# A helical minibinder against the exodeoxyribonuclease 7 small subunit

A tryptophan, with aliphatic side chains beside it and a glutamate one helical turn away, marks the site on this target, the small subunit of exodeoxyribonuclease 7 from Actinomycetes. Nothing here rests on measurement: every structure and every effect on binding is predicted.

Target sequence: MTEASEAAPRVAPVSTQPPQTPAASADPSIAALSYEQAREELGTVVRALESGSKGLEESLALWERGEALADHCQRWLDGARQRLDAARARTEDTAG

Starting minibinder, 81 residues: MSGASLTERELQRQLNDLVYQRGAFEFLLYAMRLGLTAEEVIELFREEYRDAPEEFEAFKRGARELGARYARRMRAARAAQ

Computed backbone of the complex, before any changes:
């Protein structure tokens, strides 16, 4: 059993975020998304922006939402990585 | 190269793919708000990825590839006006 499990103490998220204006994690519509849903929506936002069919105001709103989606996904992956690292360390310690 | 399990490999692959998208996305955000180039955005994030060089390579690819496409689309849009 080498799968990551809960229980590992959570280290504060790595500071992968540059300074930003409002806290993007406060948006409840994004906080409710699963990791996969957020990844899919981020791809949709990027594709819409890249098409160049949106006005400036709409583009900025989409990019603000995309920033929050990316942050949500990053926090999820950072947590999963830390749990996996902790589980591996406990498994090696217990197996020895 | 310590032995990465299949689960750990899959997690790392997902992380690299996300970071690639984040590089592209962060470039768009900073170009729109501050007019930064892809290389300038990459410099903003360098310290944050210093312990994750594979992730930083993915970030740079995302910023550079979208940066090149974005610049071309913006020039084409101005020329069409």
């Amino acid at each position: 059993m080498t799968e990551a499990s809960e229980a590992a103490p959570r280290v504060a998220p790595v500071s992968t975020q540059p300074p930003q204006t409002p806290a993007a994690s406060a948006d409840p519509s994004i906080a409710a998304l699963s990791y996969e849903q957020a990844r899919e929506e981020l791809g949709t936002v990027v594709r819409a922006l890249e098409s160049g069919s949106k006005g400036l105001e709409e583009s900025l709103a989409l990019w603000e939402r995309g920033e929050a989606l990316a942050d949500h996904c990053q926090r999820w992956l950072d947590g999963a990585r830390q749990r996996l690292d902790a589980a591996r360390a406990r498994t090696e310690d217990t197996a020895g | 190269m310590s032995g990465a399990s299949l689960t750990e490999r899959e997690l790392q692959r997902q992380l690299n793919d996300l970071v690639y998208q984040r590089g592209a996305f962060e470039f768009l955000l900073y170009a729109m708000r501050l007019g930064l180039t892809a290389e300038e955005v990459i410099e903003l994030f360098r310290e944050e990825y210093r312990d994750a060089p594979e992730e930083f390579e993915a970030f740079k690819r995302g910023a550079r590839e979208l940066g090149a496409r974005y610049a071309r689309r913006m020039r084409a849009a101005r020329a069409a006006q």

The binder lays its first helix along the helical target, from Glu8 at the target's Arg88 to Leu29 on that tryptophan, Trp63. Its third helix reaches the target's Glu50 and Arg81. Each mutant makes one substitution in the incumbent, the best design so far, and is judged against it.

## The first helix near the target's Arg81

At first pass, Leu11Lys is predicted to hurt binding. The binder's Leu11 rests against the target's Ala80 and Arg81, whereas the mutant cannot be placed with confidence. Lysine plausibly spoils a nonpolar contact and brings positive charge up to the arginine.

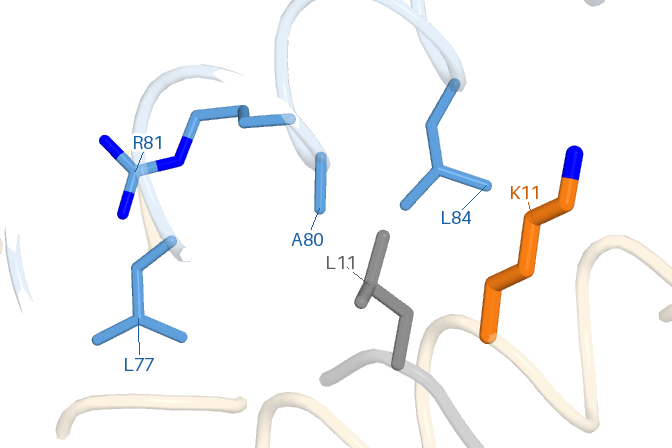
Leu11Lys, with the old side chain in gray, the new one in orange, and the target's Leu77, Ala80, Arg81 and Leu84 in blue. Only one of the repeated predictions is pictured each time, with dashes for its possible hydrogen bonds; the text goes by what most predictions agree on, which may be fewer bonds.

Under Leu11Gln, modelled affinity moves downward, and again no reliable binding mode emerges. Glutamine is neutral, so repulsion cannot explain both mutants. The likelier common cause is the loss of leucine's hydrophobic surface.

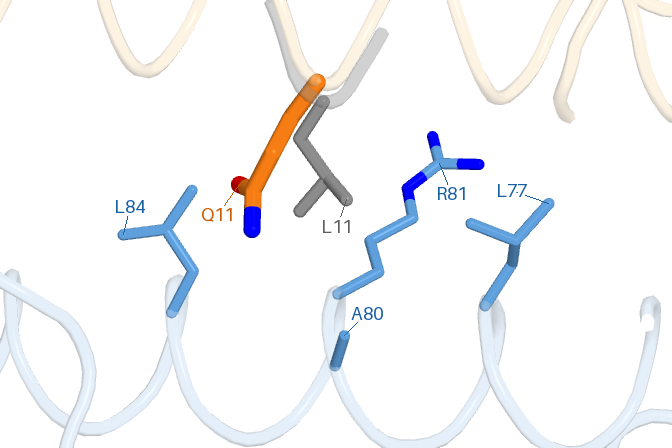
Leu11Gln laid onto the incumbent's pose, beside the target's Leu77, Ala80, Arg81 and Leu84.

As a result of Gln12Ala, predicted affinity decreases. The binder's Gln12 only grazes the target's Arg81, yet the alanine mutant has no dependable pose. So light a contact does not explain the loss.

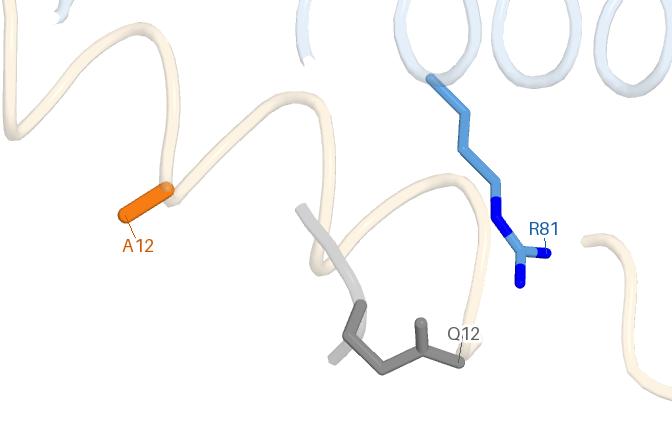
Gln12Ala superimposed on the incumbent's pose, with the target's Arg81.

## The first helix from the target's Ala70 to Trp63

Arg22Glu seems, in the model, to hurt binding. The binder's Arg22 lies on the target's Ala70, and with glutamate the placement becomes uncertain. The target's Glu67 and Asp71 are nearby, so an added acid may be repelled.

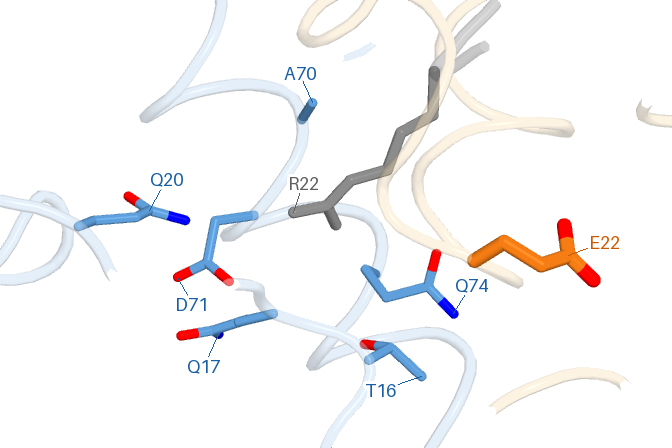
Arg22Glu laid onto the incumbent's pose, near target residues including Ala70, Asp71 and Gln74.

With Met32Phe, computed affinity drops. The methionine just brushes the target's Ser59, and the mutant finds no convincing pose. A rigid ring may fit less easily than a flexible chain, though the contacts say little. The starting design remains the incumbent.

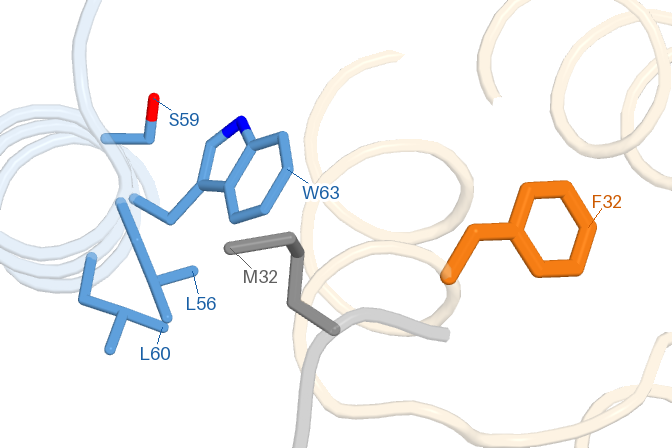
Met32Phe overlaid on the incumbent's pose, with the target's Leu56, Ser59, Leu60 and Trp63.

Glu26Tyr increases predicted affinity. The binder's Glu26 holds a carboxylate close to that of the target's Glu67, while tyrosine is neutral and makes only glancing contact there. Relief of repulsion is the natural reading, and Tyr26 is carried forward.

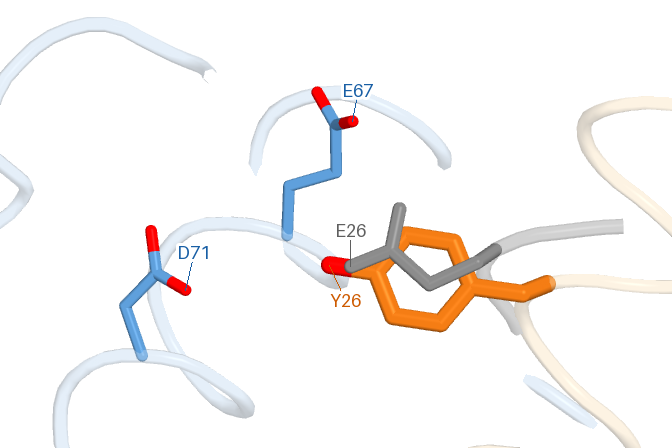
Glu26Tyr beside the target's Glu67 and Asp71.

A quick look at the prediction for Leu29Lys suggests that it helps binding. Lysine keeps leucine's contact with the target's Trp63 and adds a salt bridge to its Glu67, as befits a hydrocarbon stem with a charged tip. The binder's Tyr26 also settles against Glu67, while its Leu11 leaves the target's Leu84. A partly polar side chain may suit this border between ring and acid. Lys29 joins the incumbent.

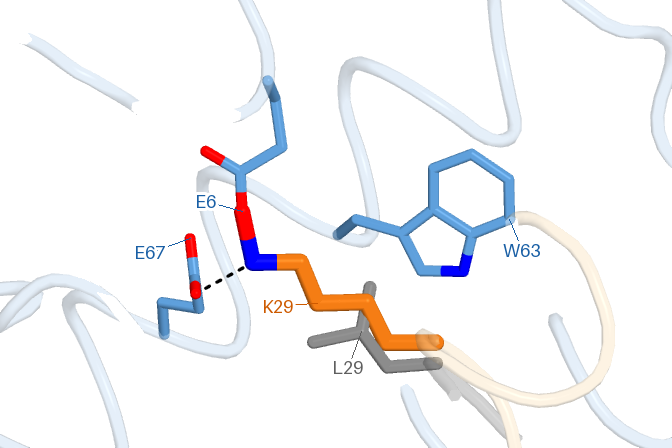
Leu29Lys with the target's Glu6, Trp63 and Glu67.

## Opposite the target's Arg39 to Glu50

Under Gln21Tyr, the binder's expected affinity falls. In the incumbent, Gln21 leans on the target's Leu42, and tyrosine extends that contact to Arg39 and Gly43. However, the binder's Gln14 loses its hydrogen bond to the target's Tyr35, and its Phe25 leaves the target's Val45. The ring seems to gain surface at its neighbours' expense, so Gln21 stays.

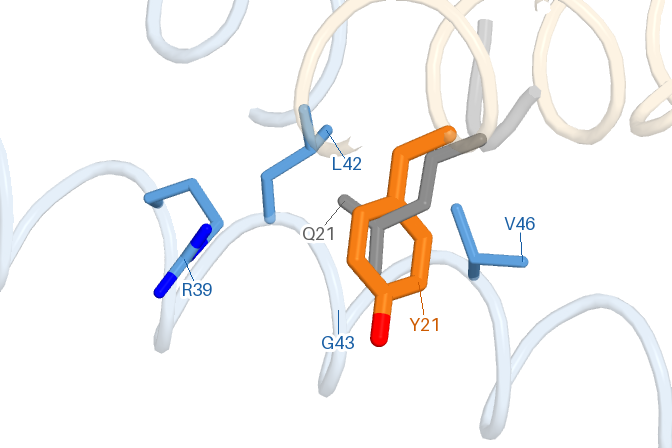
Gln21Tyr against the target's Arg39, Leu42, Gly43 and Val46.

As a result of Leu18Ile, predicted affinity decreases sharply. The binder's Leu18 nestles among the target's Arg39, Cys73, Gln74 and Leu77. Isoleucine keeps only Cys73 and Leu77, and the binder's Phe25 again loses the target's Val45. Since the two side chains are isomers, shape is the probable cause: isoleucine branches closer to the backbone.

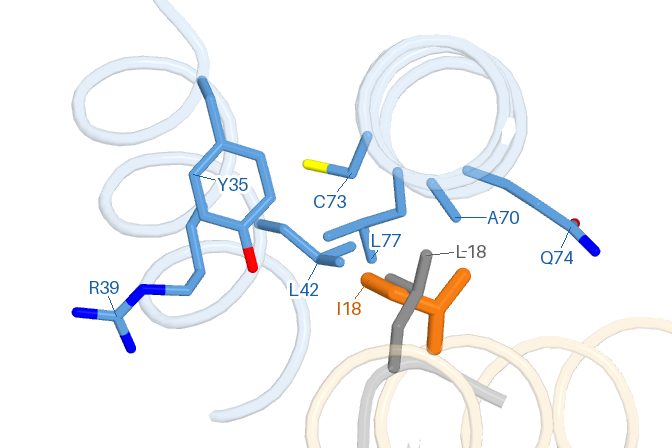
Leu18Ile among target residues including Arg39, Cys73, Gln74 and Leu77.

Leu28Trp is predicted to hurt binding badly. Leucine meets the target's Val46, Leu49 and Glu50, but tryptophan, for all its size, gives up Val46. The broad indole probably cannot sit where the leucine does. The incumbent is unchanged.

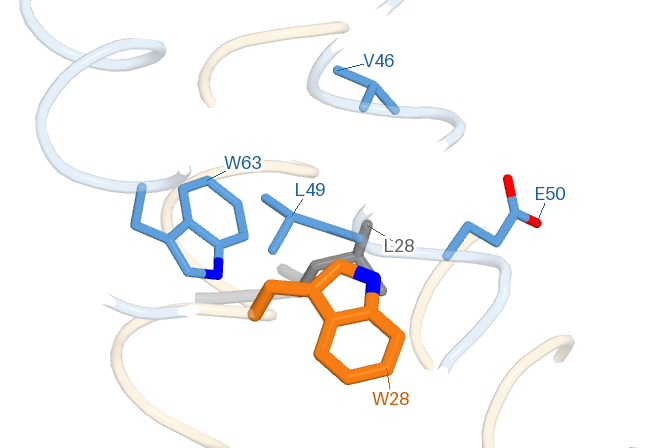
Leu28Trp with the target's Val46, Leu49, Glu50 and Trp63.

## The outer and inner faces of the first helix

Under Arg9Glu, modelled affinity moves upward. Neither side chain makes a lasting contact with the target, so the contacts offer no explanation. An acid near the helix's amino end could favor the helix dipole, or act at a distance on the target's arginines, but both ideas are conjecture. Glu9 is kept.

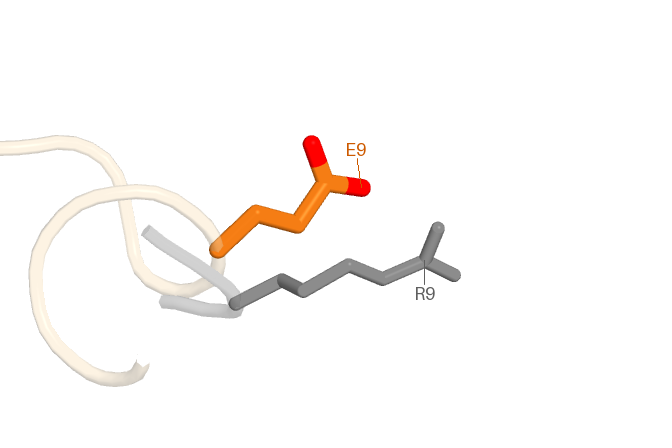
Arg9Glu, with no target residue close enough to be drawn.

After Phe25Leu, predicted affinity holds. The phenyl ring spans the target's Leu42, Val45, Val46, Leu49, Trp63, Gly66 and Glu67, of which leucine retains Val46, Gly66 and Glu67. Gains elsewhere may compensate: the binder's Leu18 reaches the target's Ala70, and its Arg22 forms a hydrogen bond to that alanine's backbone and a salt bridge with the target's Asp71. The incumbent keeps Phe25.

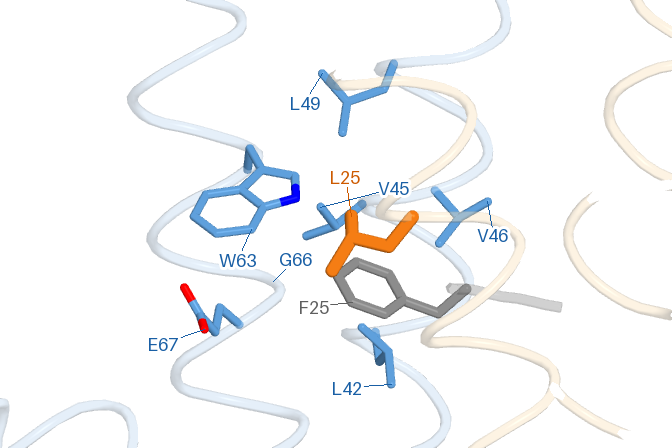
Phe25Leu among target residues including Val46, Trp63, Gly66 and Glu67.

## The third helix at the target's Glu50

Leu66Met appears to help binding in the model. Both side chains lie against the target's Glu50, so no new partner accounts for the gain. Unbranched methionine may simply adapt better to the glutamate's stem. This mutant becomes the incumbent.

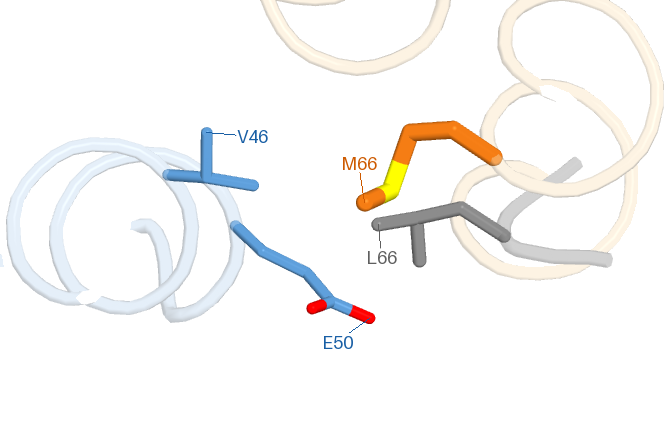
Leu66Met beside the target's Val46 and Glu50.

## Along the target's Cys73 to Arg88

With Leu18Val, computed affinity falls steeply. Valine keeps the target's Arg39, Cys73 and Leu77 and trades Gln74 for Tyr35. Meanwhile the binder's Gln14 and Phe25 come off the target's Leu77 and Val46, respectively. Like isoleucine, valine is β-branched and less suited to a helix, which suggests that this position depends on leucine's particular shape. Leu18 stays.

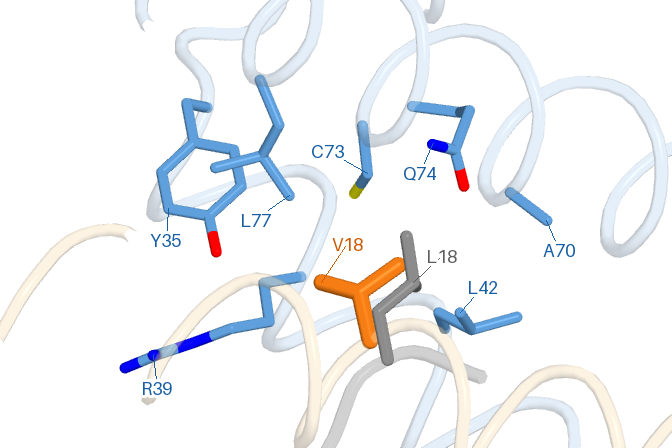
Leu18Val among target residues including Tyr35, Arg39, Cys73, Gln74 and Leu77.

Glu8Asp leaves predicted affinity about where it is. The shorter acid preserves the salt bridge with the target's Arg88 and also touches its Leu84. Either length apparently delivers the charge, and the incumbent retains Glu8.

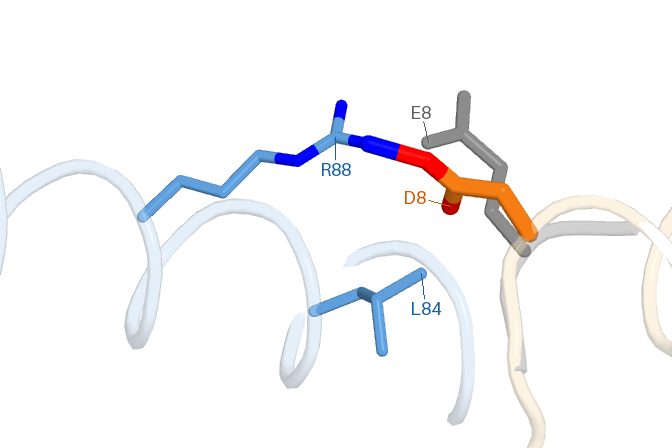
Glu8Asp with the target's Leu84 and Arg88.

## Around the target's Glu67

Lys29Thr looks binding-neutral in the prediction. Threonine stays on the target's Trp63 but forfeits the salt bridge to its Glu67. That makes the bridge a doubtful explanation for lysine's advantage over leucine. What lysine and threonine share, contact with the ring plus some polarity, may matter more. Lys29 remains.

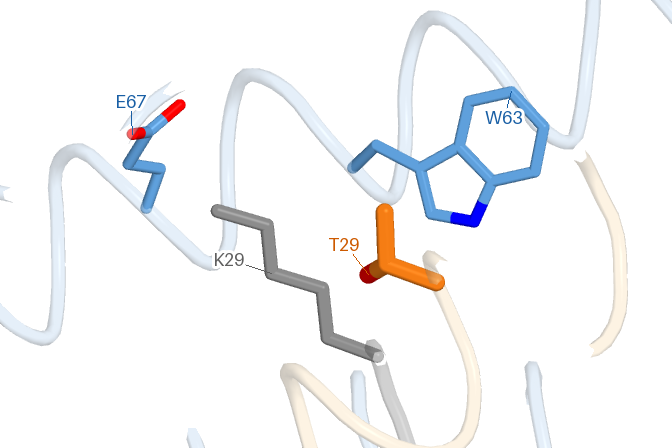
Lys29Thr beside the target's Trp63 and Glu67.

Under Tyr26Gln, modelled affinity hardly moves. Tyrosine lies against the target's Glu67, whereas glutamine makes a hydrogen bond to it. That such different neutral residues serve alike supports the idea that removing the original negative charge is what counts. Tyr26 is retained.

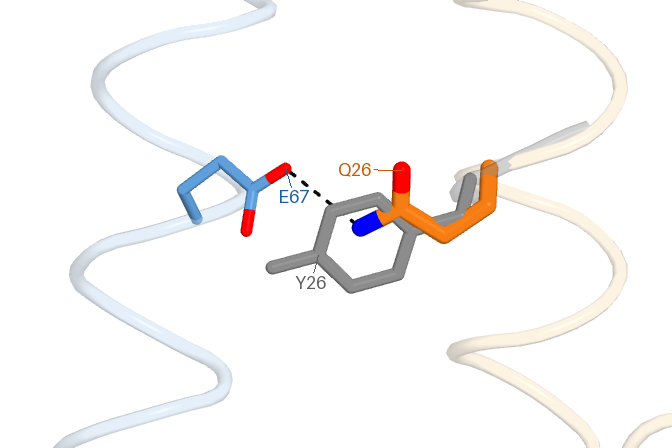
Tyr26Gln next to the target's Glu67.

## The second helix

Following Leu44Gln, expected affinity holds. The binder's Leu44 skims Ala7, in a loop near the target's amino terminus, and glutamine has no persistent partner. That contact seems to contribute little, and the incumbent stands.

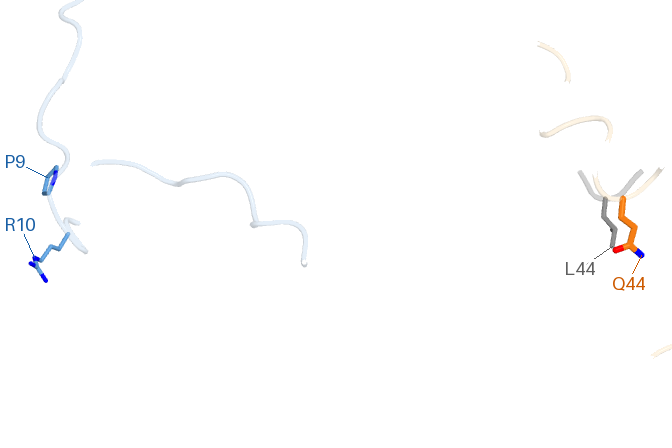
Leu44Gln near the target's Pro9 and Arg10.

## Between the target's Val46 and Trp63

Phe25Pro is predicted to hurt binding severely. The incumbent's ring contacts the target's Val45, Val46, Leu49, Trp63, Gly66 and Glu67, while the mutant cannot be positioned reliably. Leucine is tolerated here, so losing aromaticity is an insufficient explanation. Proline lacks a backbone amide hydrogen and probably distorts the helix, besides leaving the hydrophobic patch poorly filled. Phe25 stays.

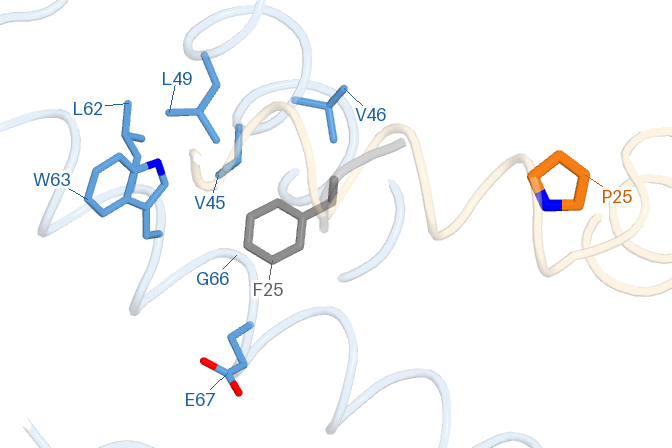
Phe25Pro laid onto the incumbent's pose, among target residues including Val45, Val46, Leu49 and Trp63.

## The whole interface

The best design overall carries Arg9Glu, Glu26Tyr, Leu29Lys and Leu66Met. It is predicted to bind far better than the start, with a confidently modelled interface.

Its sequence: MSGASLTEEELQRQLNDLVYQRGAFYFLKYAMRLGLTAEEVIELFREEYRDAPEEFEAFKRGAREMGARYARRMRAARAAQ

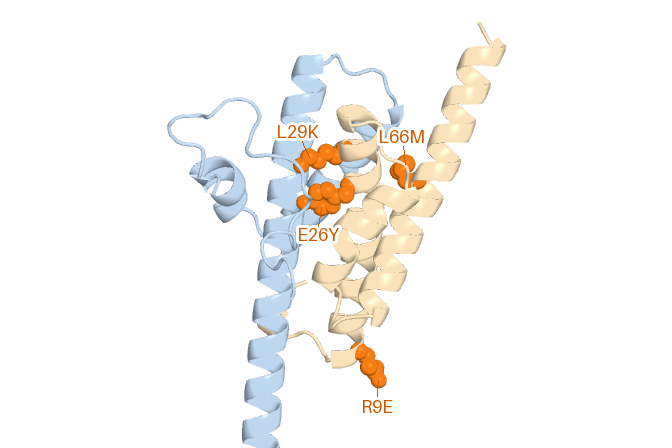
The final complex, with the target in pale blue, the binder in pale orange, and side chains that differ from the start as orange spheres.

The predictions favor an unbroken binder helix with a hydrophobic stripe at positions 11, 18, 25 and 28. Leucine is preferred at 11 over polar residues, at 18 over β-branched ones, and at 28 over tryptophan. Position 25 accepts phenylalanine or leucine, but not proline. Alongside the stripe, Gln12 fares better than alanine, and Gln21 and Met32 better than the aromatic rings tried there.

At the edges, the predictions favor respecting the target's charges. Near its Glu67 and Asp71, that means avoiding acids, with arginine at binder position 22, neutral tyrosine or glutamine at 26, and lysine or threonine at 29 against the target's Trp63. Either acid at binder position 8 pairs with the target's Arg88, while the binder's Glu55 and Arg69, never varied, pair with the target's Arg81 and Glu50. Glutamate at binder position 9 and methionine at 66 are also favored, for reasons the contacts leave open.